Mutating a minibinder against a SinR family protein

The target is a SinR family protein from Alphaproteobacteria, possibly a single domain of it, and the binder is an 84-residue minibinder.

Target sequence: MSYMIGYDLNREGENYSKKDAALRKHIKEKYPTYWAHLDSTFIVVTDLSAKQIRDDLLPFIDDNDELLVAKLSGEGAWRGFSESGSKWLKDHL

Starting binder sequence: MTVEVEIRPNGSVTIRAGDDEMGIGASTSISTIISLFVDAAREVAPPRTTARAARLLARLLRRRRRRRSRLRIDARNEITVTEN

The two are predicted to dock like this:
Amino acid sequence: MSYMIGYDLNREGENYSKKDAALRKHIKEKYPTYWAHLDSTFIVVTDLSAKQIRDDLLPFIDDNDELLVAKLSGEGAWRGFSESGSKWLKDHL
Amino acid sequence: MTVEVEIRPNGSVTIRAGDDEMGIGASTSISTIISLFVDAAREVAPPRTTARAARLLARLLRRRRRRRSRLRIDARNEITVTEN
């Protein structure tokens, strides 16, 4: 199942760069089938539910941060991506 | 602009090309991984360099199980393989 993960980490906190790096590292390690191109956005393929993904990411999210996890239906359209990114999307959406 | 492939010890693969980063699960066939790599490499390297890199990557994918391997094509079209 494919999911879109979108997040907005508050830059007012002191360790924004470390938080952002830790979150991205965790997503790539936990969800090894992924695409990352758009800012603060991942598409991942997993057997977990949206709620389970959200709960897995909560340790990286504080009170001023925002997180959305949405299941993708398999229909997609896009413009301006590379051929390799487009192929990944065709193979996994 | 460069392209890099990392093969993790668990068999998953990461391809980085420009602003794209793609993770490919461990159960994915070698032919699929090579196809994604070739598409990415064509954007930054000549056909001969891409073909050489693809052959090296195929050998790494068939051989590696326990070590992290990286294959990189740099901006000068030089291919580097490192293994840890």

The site includes a target strand, T33 to A36, flanked by P32 and H37, with K28 nearby. Beside it lie S82 and a helix carrying E83, S84, K87, W88 and H92. The binder lays its third strand along the target strand and its first helix against the target helix.

All structures here are predicted, and every effect on binding is a computed judgment of the modelled interface, not a measurement. Each mutant is compared with its parent, the best design up to that point. Mutations always refer to the binder.

The first mutant combines D19I and G23L, and the result is a predicted loss. In the parent, binder D19 only grazes target A36 and H37, while binder G23 makes backbone hydrogen bonds to target Y34 and W88. The mutant cannot be placed reliably, so its contacts are unknown. Leucine may crowd the paired strands, but the two mutations cannot be separated, and neither is kept.

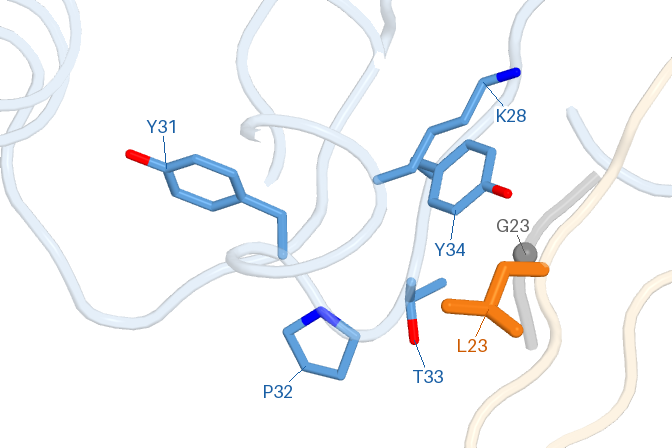
G23L near target P32, T33 and Y34, with the old side chain in gray, the new one in orange and target residues in blue. Here and below, any dashes link polar atoms that lie close in one sampled model; the text follows the consensus of the predictions, so the two can differ.

L36T with D39L gives a large predicted gain. Both sit on the binder's first helix. At 36, threonine rests against target K87 as leucine did. At 39, aspartate touched target S84 but held a negative charge near E83, whereas leucine lies against E83, S84 and K87. Trading repulsion for nonpolar contact is a plausible explanation, though L36T may contribute. This mutant becomes the parent.

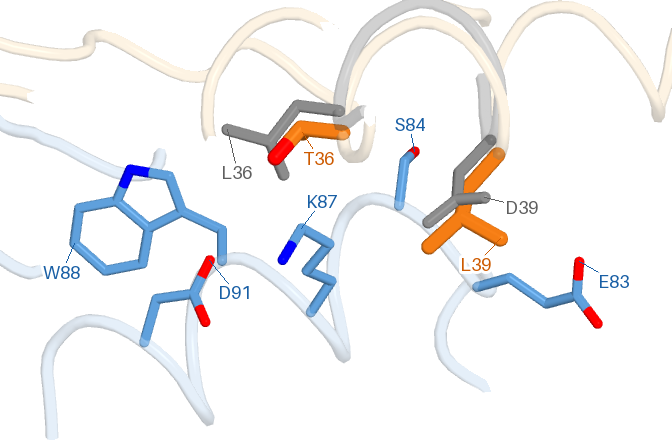
D39L and L36T beside target E83, S84 and K87.

Pairing D20L with S35E leaves predicted binding about the same. Binder D20 hydrogen bonds to target W35, H37 and S82; leucine gives up those bonds and leans on the W35 and H37 rings. On the binder helix, E35 replaces serine's hydrogen bond to target K87 with a salt bridge. These exchanges may each be even or may cancel, and the parent stays.

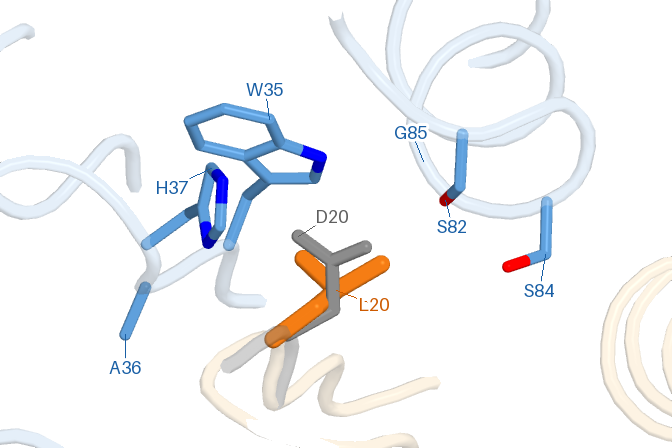
D20L among target W35, H37 and S82.

A40L together with E43K is expected to hurt badly. In the parent's helix, A40 just reaches target S84, and E43 sits near the like-charged target E83. Lysine might seem a better neighbor for that acid, yet the mutant has no dependable binding mode. Leucine could be too bulky at 40, although either mutation may be responsible. Both are dropped.

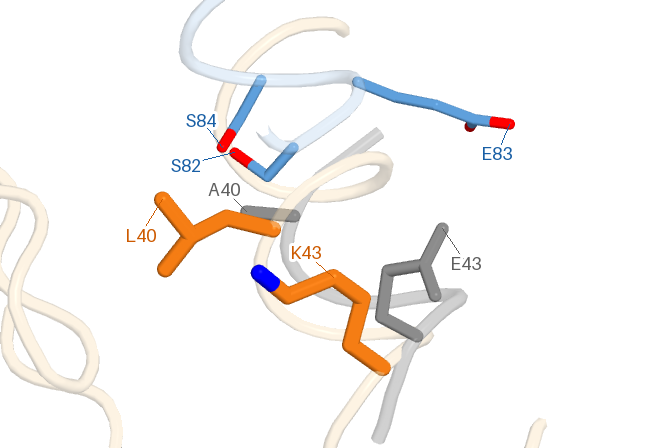
E43K and A40L near target S82, E83 and S84.

G23V alone brings a large predicted loss and is discarded. Valine keeps glycine's backbone bonds and adds contact with target P32, T33 and Y34. Further along, however, binder I24 and G25 lose their backbone hydrogen bonds to target P32 and T33. The branched side chain seems to pry the strands apart, costing more than its new contacts return.

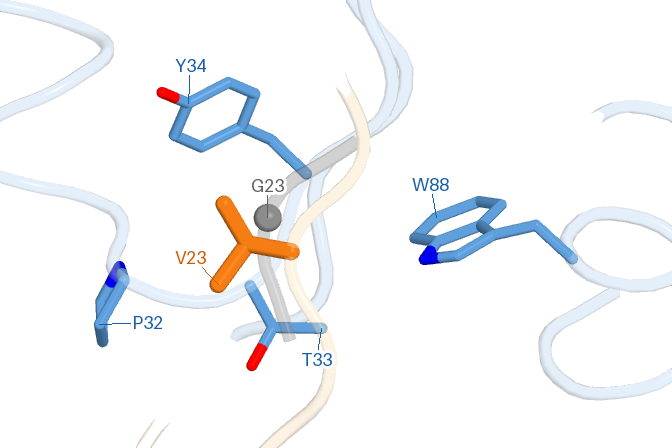
G23V with target P32, T33, Y34 and W88.

With L39N, the predicted loss is also large, so leucine stays. Leucine fits against target E83, S84 and K87, while the similarly sized but polar asparagine hardly reaches them. Being uncharged is evidently not enough here. The position probably needs to cover the carbon-rich parts of those side chains.

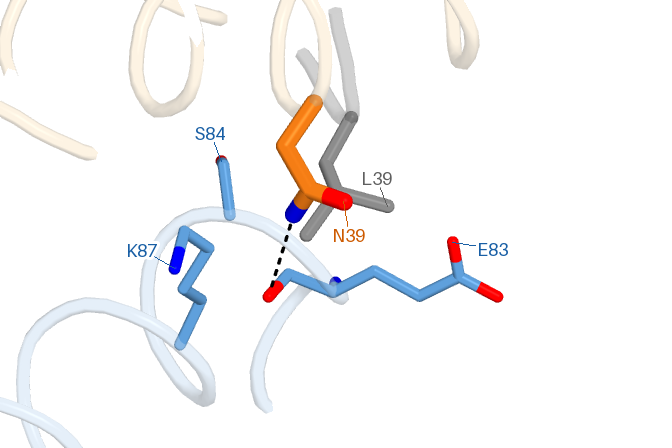
L39N facing target E83, S84 and K87.

The mutant carrying M22H and L39A is expected to hurt considerably. Binder M22 normally extends from the third strand to target S84 and W88. Histidine is stiffer and more polar, and alanine removes most of the side chain at 39. No trustworthy complex emerges, so weaker nonpolar contact is only a likely reading. The parent is unchanged.

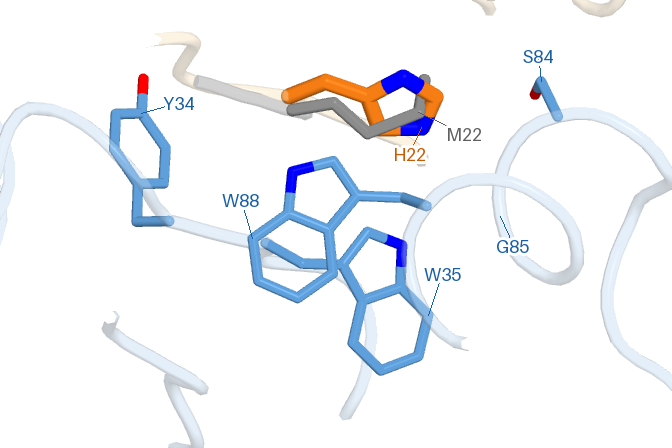
M22H near target W35, S84 and W88.

A40R produces a large predicted loss. Where alanine only brushed target S84, arginine presses against S82 and S84. Binder M22 gains contact with target W35, but binder D20 loses both its hydrogen bond and its packing with target H37. The long side chain appears to disturb the neighboring interface, and alanine is retained.

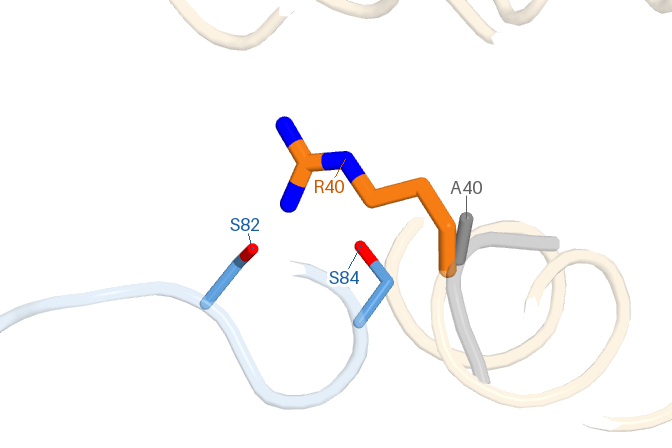
A40R beside target S82 and S84.

L39Y makes no clear difference to predicted binding. Tyrosine covers target E83, S84 and K87 as leucine does, although binder T36 slips away from K87. The surface seems to accept an aromatic ring without rewarding the extra size, so the parent keeps leucine.

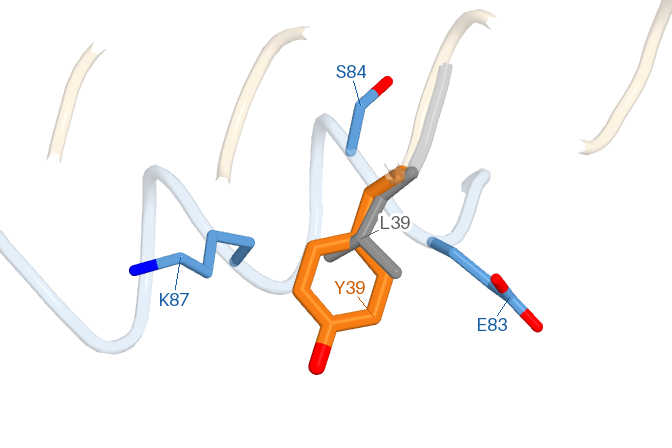
L39Y against target E83, S84 and K87.

Combining E21W and M22R leads to a large predicted loss. Binder E21 forms a salt bridge with target K28, a hydrogen bond to Y34 and a backbone pairing with A36. Tryptophan cannot supply that salt bridge, and arginine puts a charge where M22 met target S84 and W88. Either could be damaging, but the mutant's position is too uncertain to tell. Neither goes forward.

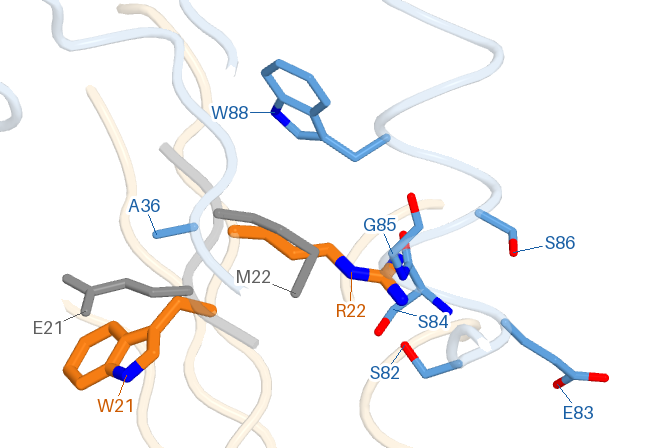
E21W and M22R, laid onto the parent's pose, with target A36, S84 and W88.

S35D plus L39H is expected to hurt. Binder D35 turns serine's hydrogen bond with target K87 into a salt bridge. Histidine at 39 still touches target S84 and K87 but no longer E83, and binder T36 loses K87. A more polar residue at 39 may outweigh the new charge pair, though this mutant does not isolate it. The parent stands.

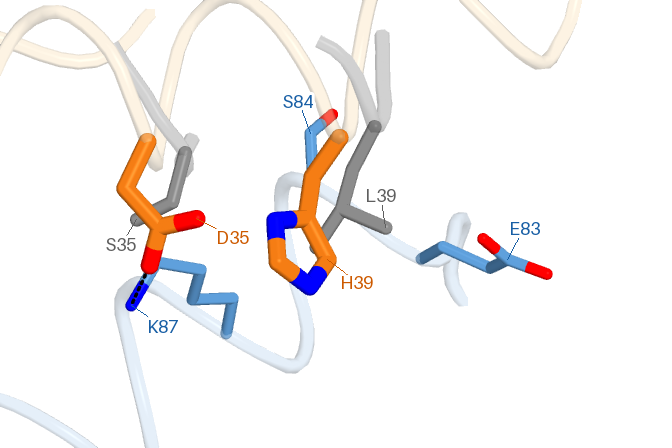
L39H and S35D near target E83, S84 and K87.

When T14L accompanies G23V, the outcome is a large predicted loss. Position 14, on the binder's second strand, only skims target Y34 as either threonine or leucine. Valine again touches target P32, T33 and Y34, and binder I24 and G25 again lose their backbone bonds. G23V alone did the same, so it probably accounts for the result. Both mutations are set aside.

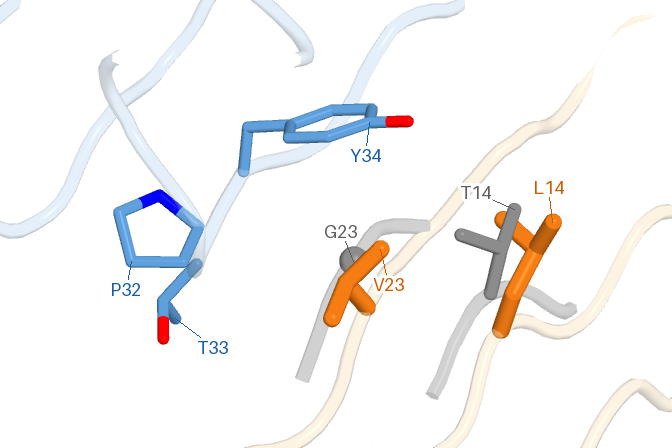
G23V and T14L with target P32, T33 and Y34.

I24F yields a large predicted gain. Isoleucine at the end of the binder's third strand contributed a backbone pairing with target P32. Phenylalanine preserves it and also reaches the rings of target W88 and H92, while binder T36 picks up contact with target S84. The gain is likely to come from covering aromatic surface that isoleucine left unused. This is the new parent.

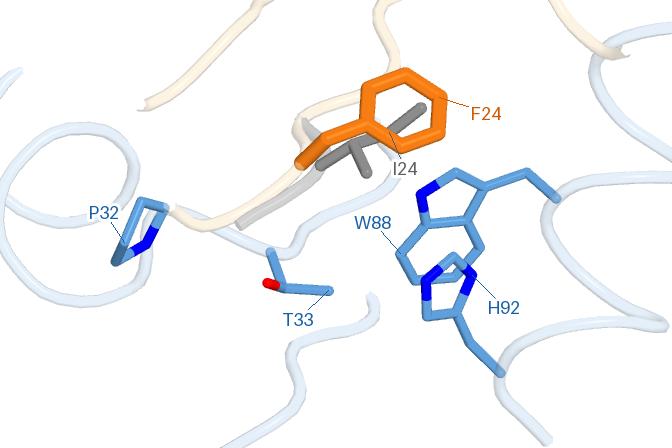
I24F with target P32, T33, W88 and H92.

D20L with T28E is expected to help. Binder L20 again exchanges aspartate's hydrogen bonds for nonpolar contact with target W35 and H37. In a binder loop, T28 had no lasting partner, whereas E28 hydrogen bonds to target H92. Binder T14 also gains a hydrogen bond to target Y34, while binder D19, E21 and S35 each give up some contact. Since D20L was part of a neutral pair earlier, T28E may matter more, but neither is tested alone. Both enter the parent.

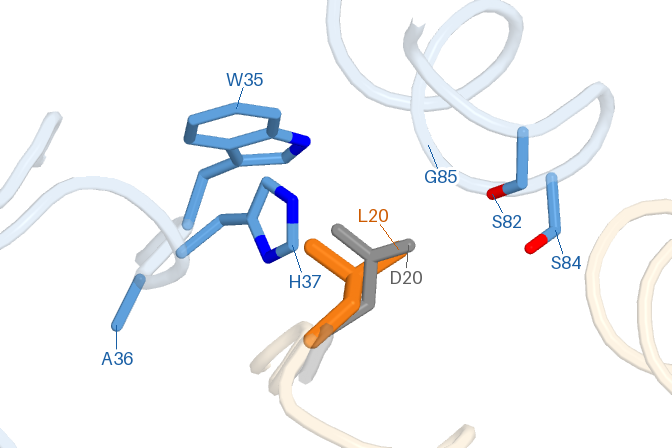
D20L beside target W35, H37 and S82.

G25W and E28S together give a predicted loss. Tryptophan keeps glycine's backbone bond to target T33 and adds contact with P32, but serine at 28 no longer holds target H92. The lost hydrogen bond could explain this, as could strain from replacing a flexible loop glycine. The parent is retained.

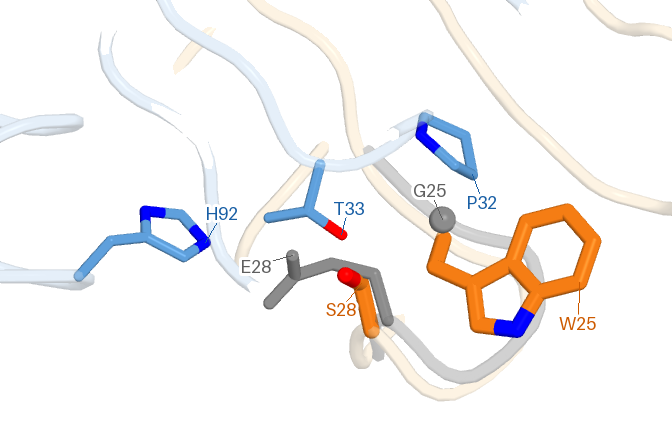
G25W and E28S near target P32, T33 and H92.

L20V with F24H is expected to hurt. The shorter valine touches target H37 but not W35. Histidine at 24 keeps the backbone pairing with target P32 and the contact with W88, but loses H92. Each substitution covers less aromatic surface, so both may contribute, and neither is adopted.

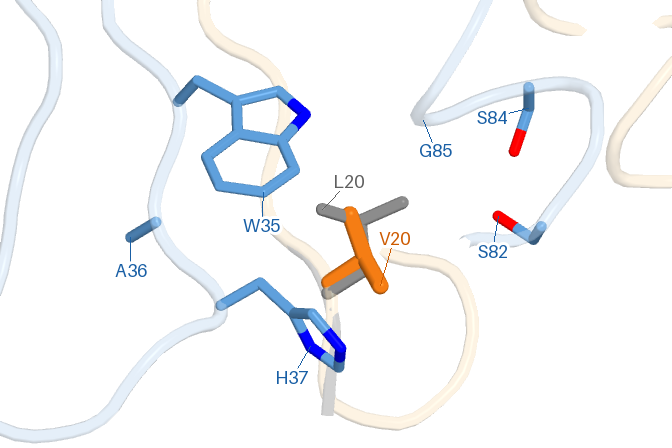
L20V near target W35 and H37.

The best design overall carries D20L, I24F, T28E, L36T and D39L. It shows a large predicted gain over the start, and its interface is modelled with confidence.

Final binder sequence: MTVEVEIRPNGSVTIRAGDLEMGFGASESISTIISTFVLAAREVAPPRTTARAARLLARLLRRRRRRRSRLRIDARNEITVTEN

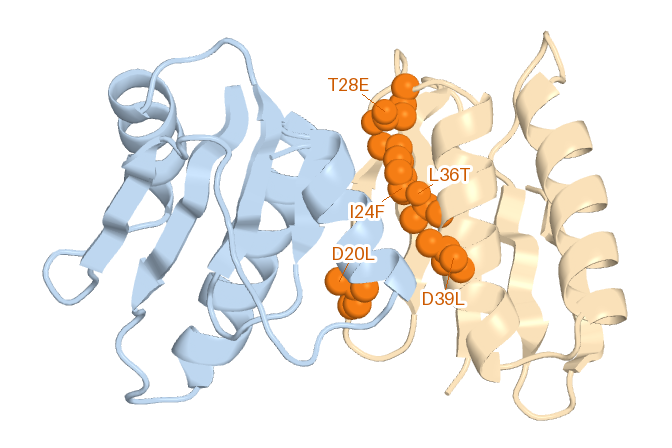
The final complex, with the target in pale blue, the binder in pale orange and the side chains that differ from the start as orange spheres.

The predictions favor a binder whose residues 21 to 25 lie closely along target P32 to A36, with glycine at 23 leaving room for the backbone hydrogen bonds. They favor phenylalanine at 24 against target W88 and H92, and leucine or tyrosine at 39 across target E83, S84 and K87. Less directly, because these positions changed only in pairs, they support an acid at 21 for target K28, methionine at 22 for S84 and W88, leucine at 20 for W35 and H37, and glutamate at 28 for H92.

The predictions argue against bulk at 23 or 40 and against small or strongly polar residues at 39. Mutants that add a salt bridge to target K87 show no predicted benefit. On this target, new contacts appear most useful when they leave the strand pairing and the neighboring contacts intact.